# Nanobody designs against VacJ from Marinilabiliales

Target sequence: MLNTINRDALIIIPKQPLLDWVNYIYPEAPVTMESLGKHDHGNVYLIPETDHPDDALNYLRKNMELYFETELFDWCTDDKLWPKPLTWELFERWFDYSIQSVVVDMAKGPIMKDEY

Starting nanobody, numbered sequentially along the chain: QVQLQESGGGLVQAGGSLRLSCAASGSTSSIKITGWYRQAPGKEREFVAGIDFSGRIKYADSVKGRFTISRDNAKNTVYLQMNSLKPEDTAVYYCAVTLGSRLLELPGSPKVMDYWGQGTQVTVSS

Every structure and binding outcome here was computed, and none was measured.

## CDR3 near target T77

The G100I+S109V design, modelled with the target, was seemingly a much weaker binder than the starting incumbent. In the binder's CDR3, G100 had grazed target F73, D74 and T77, and S109 had grazed target Y26 and E28. The variant had no reliable pose. Isoleucine may have crowded a spot suited to glycine, although neither replacement was tried alone.

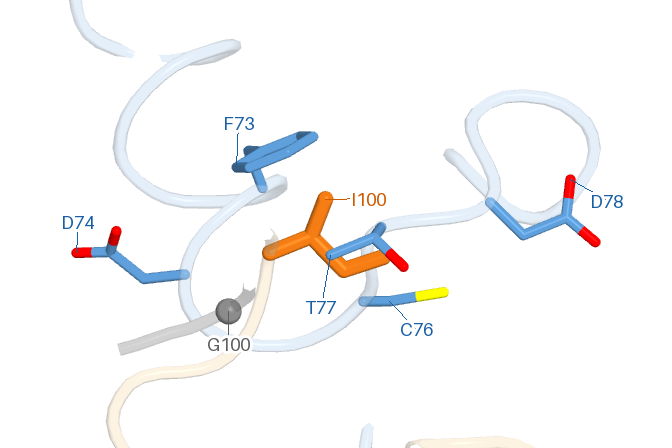
G100I overlaid on the incumbent's pose near target F73, D74 and T77, with the old side chain gray, the new one orange and target residues blue. In every panel, a dashed line is a polar contact in that particular model; the text counts only contacts that most of the models share.

After D114L, the predicted interface was far less stable. Binder D114, in CDR3, had hydrogen-bonded to and rested against target T77. Leucine is similar in size but lacks a hydrogen-bonding side chain, which may explain why no dependable pose emerged.

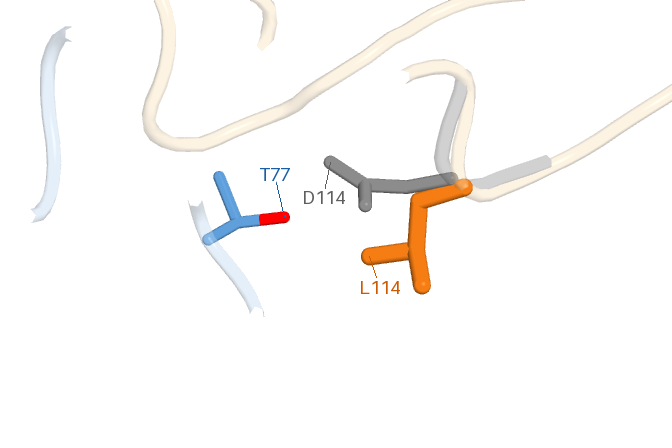
D114L overlaid on the incumbent's pose beside target T77.

## Around target W75 and D40

If tested, S54K+E105Y was expected to come out ahead, and it became the incumbent. Binder position 54, in CDR2, had no consistent target contact either way. In CDR3, E105 had lain against target W75, while Y105 reached both W75 and L36. Binder R102 also gained a hydrogen bond to target N43. An aromatic ring plausibly suited these hydrophobic neighbours better than a carboxylate, but its contribution was not isolated.

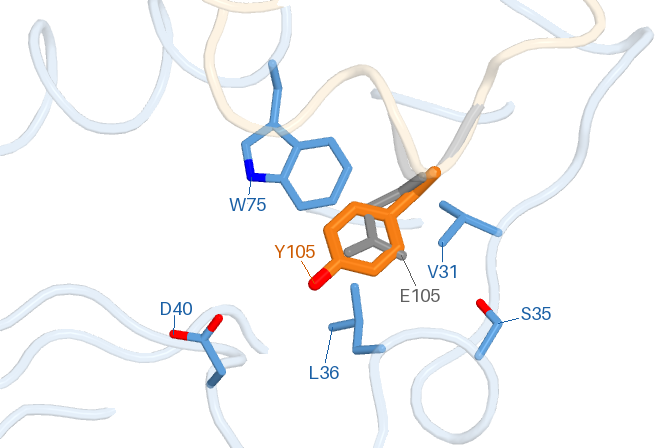
E105Y among target V31, L36, D40 and W75.

For R102L+V112W, the computed binding verdict was strongly unfavorable, and no convincing pose remained. Binder R102 had hydrogen-bonded to target N43 and the backbones of D40, G42 and D74, while packing against D74 and W75. Binder V112 had leaned on target Y26. Leucine could not reproduce arginine's polar reach, and tryptophan may have been too bulky; either could have been responsible.

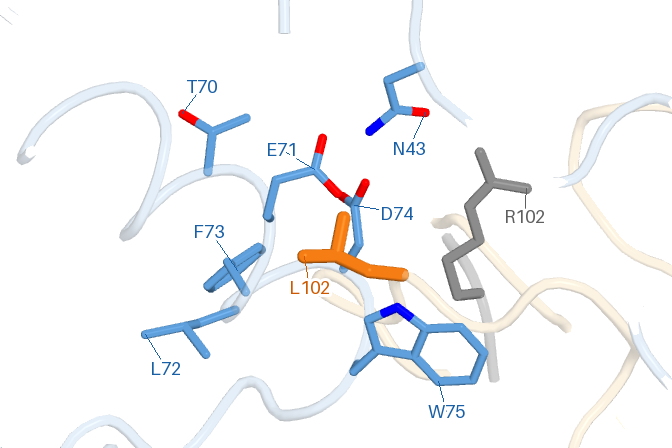
R102L overlaid on the incumbent's pose near target N43, D74 and W75.

Under R56K+L103V, the predicted interaction was essentially unaffected, so the incumbent stayed. Lysine preserved the CDR2 salt bridge from binder R56 to target D40. Binder L103 had packed against target W75, whereas the shorter valine only brushed D74 and W75. Binder L106 picked up W75 while losing target A29, and binder Y105 gained a hydrogen bond to the target's D40 backbone, perhaps compensating.

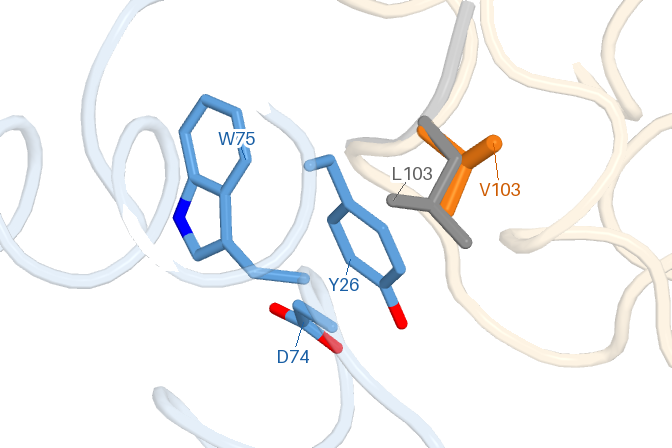
L103V beside target Y26, D74 and W75.

The modelled G100R+D114N design appeared to be a far weaker binder, without a trustworthy pose. It put a long, charged side chain where binder G100 had skimmed target F73, D74 and T77, and removed the charge from the binder's partner for T77. Asparagine can still hydrogen-bond, but the pairing left its suitability unresolved.

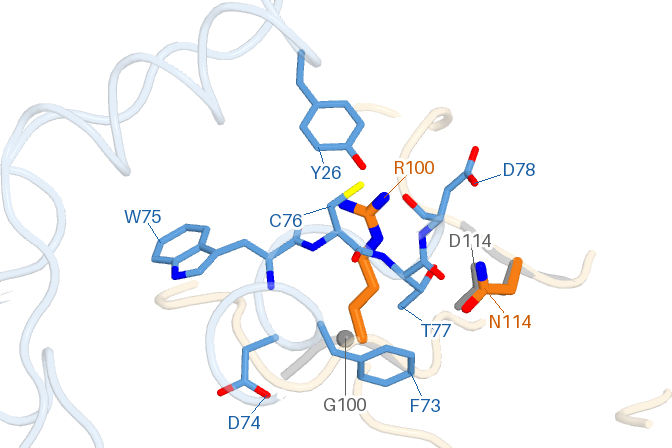
G100R+D114N overlaid on the incumbent's pose near target F73 through D78.

## CDR1 and the target's C-terminus

With K32Q, the computed interface was less stable than the incumbent's. Both lysine and glutamine at this CDR1 position made only glancing contact with target Y116, and binder R102 added a hydrogen bond to the target's H41 backbone. These contacts did not explain the decline.

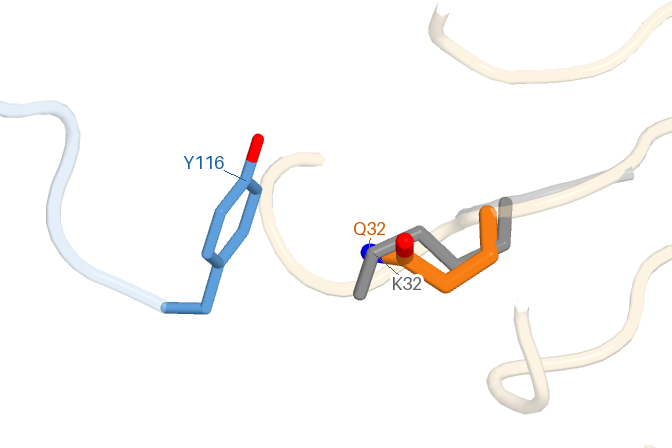
K32Q beside target Y116.

K32Y was predicted to fall far behind the incumbent in a test. Yet the tyrosine packed against target Y116, binder Y105 gained a hydrogen bond to the target's D40 backbone, and binder K111 formed a salt bridge with target E28. Both replacements of K32 removed a positive charge, which might have mattered against this acidic target.

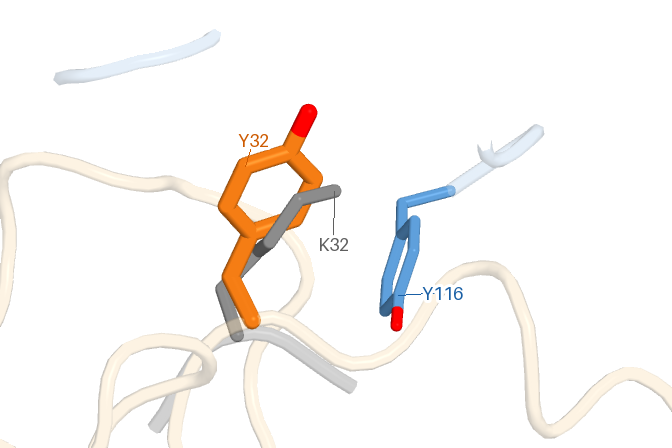
K32Y beside target Y116.

## The middle of CDR3

For L104W, the predicted binding verdict was favorable, making it the incumbent. Neither side chain at binder position 104 held a steady target contact. Elsewhere, binder Y105 gained a hydrogen bond to the target's D40 backbone and binder L106 reached target W75, while binder S109 stopped packing against target E28. Tryptophan may have shaped the loop indirectly, although the same gains had appeared with R56K+L103V without benefit.

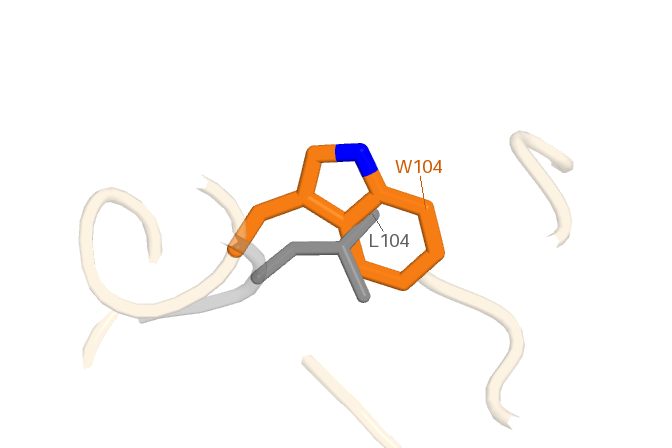
L104W, with no target residue close enough to be drawn.

Under G100L+D114L, the modelled interaction was heavily disfavored. Binder L100 loosely touched target Y26 and F73 through T77, and L114 lost hold of T77. Binder L99 left target F73, and binder S101 lost both its hydrogen bonds to target D74. New contacts, including a salt bridge from binder R102 to target E71, evidently did not compensate. Since D114L had already done badly alone, the damage could not be assigned to G100L.

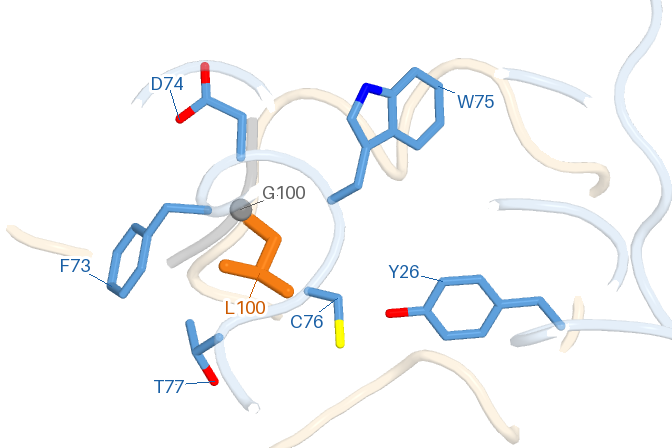
G100L among target Y26 and F73 through T77.

The G100R+S109A design seemed a much weaker binder in the model, which settled on no reliable pose. Alanine removed the hydroxyl through which binder S109 had hydrogen-bonded to target E28. Arginine again added bulk at binder position 100, beside target F73, D74 and T77, making crowding a plausible but unproven cause.

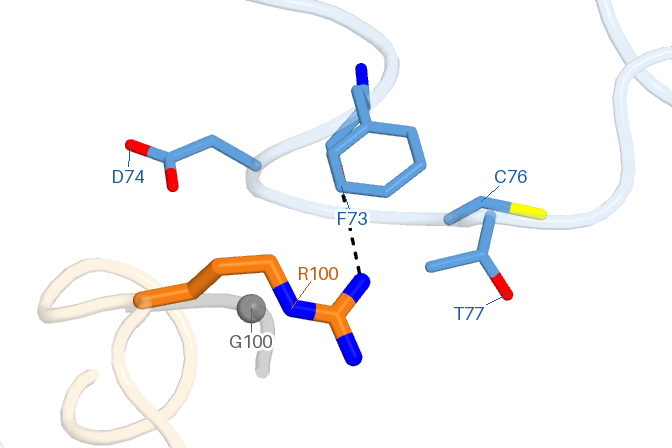
G100R overlaid on the incumbent's pose near target F73, D74, C76 and T77.

After L106A, the interface was predicted to be less stable. Binder L106 had nestled against target Y26, A29, V31 and W75, whereas alanine merely brushed A29 and V31. Binder S109 regained packing against target E28, but the largely hydrophobic patch apparently needed more than a methyl group to cover it.

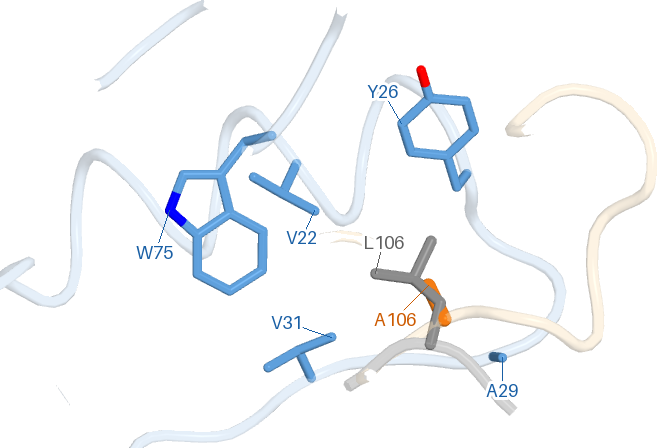
L106A among target V22, Y26, A29, V31 and W75.

In a test, S101A+S109L was expected to outperform the incumbent, and so it took over. Binder A101 gave up serine's side-chain hydrogen bond to target D74 but kept the backbone one. Binder L109 traded a hydrogen bond to target E28 for packing against Y26, E28 and A29. That broader coverage may have helped, though the replacements were not separated. Neither serine hydroxyl appeared essential.

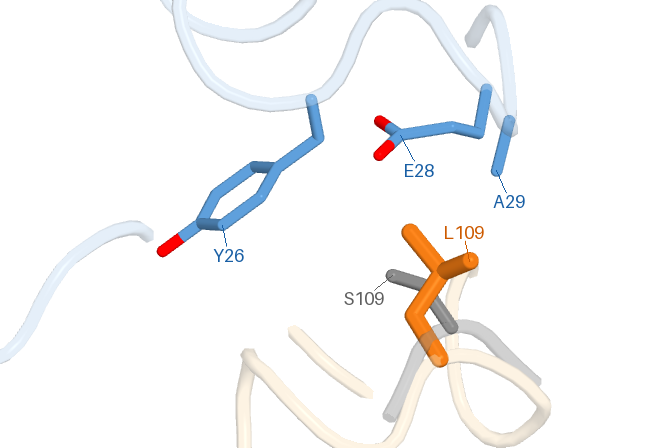
S109L against target Y26, E28 and A29.

## CDR1 and CDR3 together

The computed binding verdict on S29N+R102H was unfavorable. In CDR1, binder N29 kept serine's hydrogen bond to the target's E115 backbone and its packing against Y116. Binder H102 retained target N43, D74 and W75 but lost arginine's hydrogen bonds to the D40 and G42 backbones, and binder L109 slipped off target Y26. Histidine's shorter reach offered a likely explanation, although S29N could have contributed.

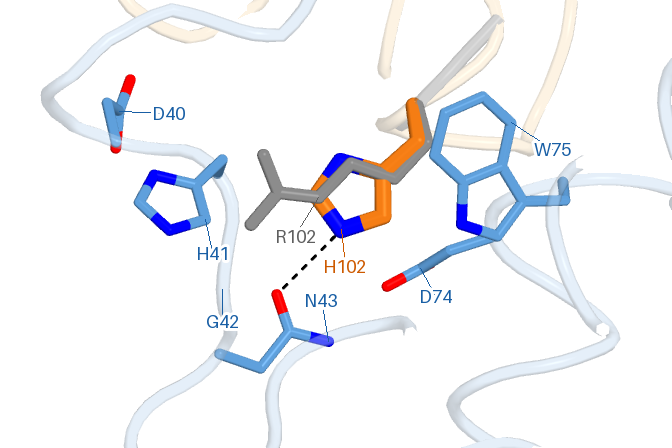
R102H among target D40, G42, N43, D74 and W75.

Under S29V+G100L, the predicted interaction was strongly disfavored. Binder V29, lacking a hydroxyl, lost target E115 and Y116 and only grazed the target's own D114. Binder L100 packed against target D74 and T77, but binder L99 left F73, and binder A101 lost its backbone bond to D74. Binder R102 exchanged its backbone partner D40 for H41. Both G100L designs thus disturbed the same neighbours, suggesting that leucine displaced this stretch of CDR3.

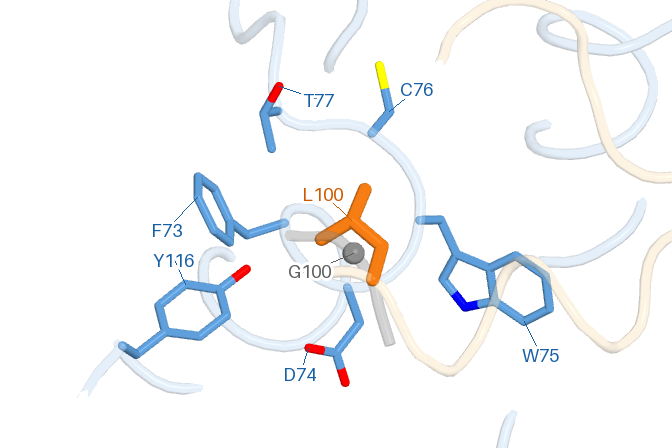
G100L near target F73 through T77 and Y116.

## The assembled interface

The best design carried S54K+S101A+L104W+E105Y+S109L. It was predicted to bind far better than the starting nanobody, with a confidently modelled interface.

Its sequence: QVQLQESGGGLVQAGGSLRLSCAASGSTSSIKITGWYRQAPGKEREFVAGIDFKGRIKYADSVKGRFTISRDNAKNTVYLQMNSLKPEDTAVYYCAVTLGARLWYLPGLPKVMDYWGQGTQVTVSS

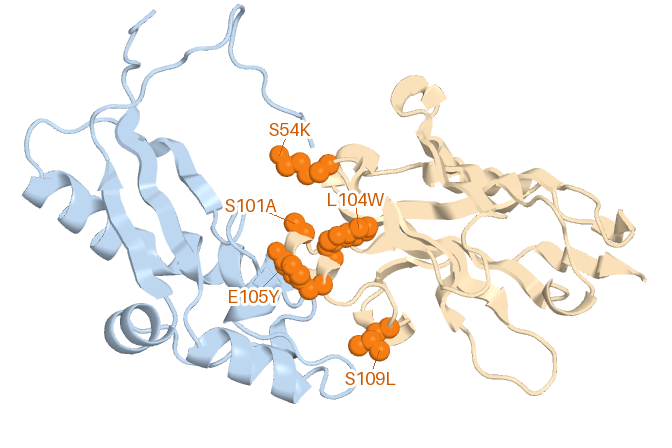
The final complex, with the target pale blue, the binder pale orange and side chains that differ from the start as orange spheres.

The predictions favored a CDR3 that covered the target's Y26, A29, V31, L36 and W75 surface with hydrophobic side chains: binder L103, Y105, L106, L109 and V112, with L99 against target F73. Binder W104 helped without steady contact.

Polar contacts framed that surface. The models favored arginine at binder 102 for target D40, G42 and N43, aspartate at binder 114 for target T77, and backbone bonds from binder 101 and 102 to target D74. Arginine or lysine at binder 56 paired with target D40, binder K111 paired with target E28, and a small polar residue at binder 29 met target E115.

The predictions argued against shrinking binder L106, making D114 hydrophobic, or replacing K32 with glutamine or tyrosine. They also favored keeping G100: every design that enlarged it fared far worse, although each carried a second replacement.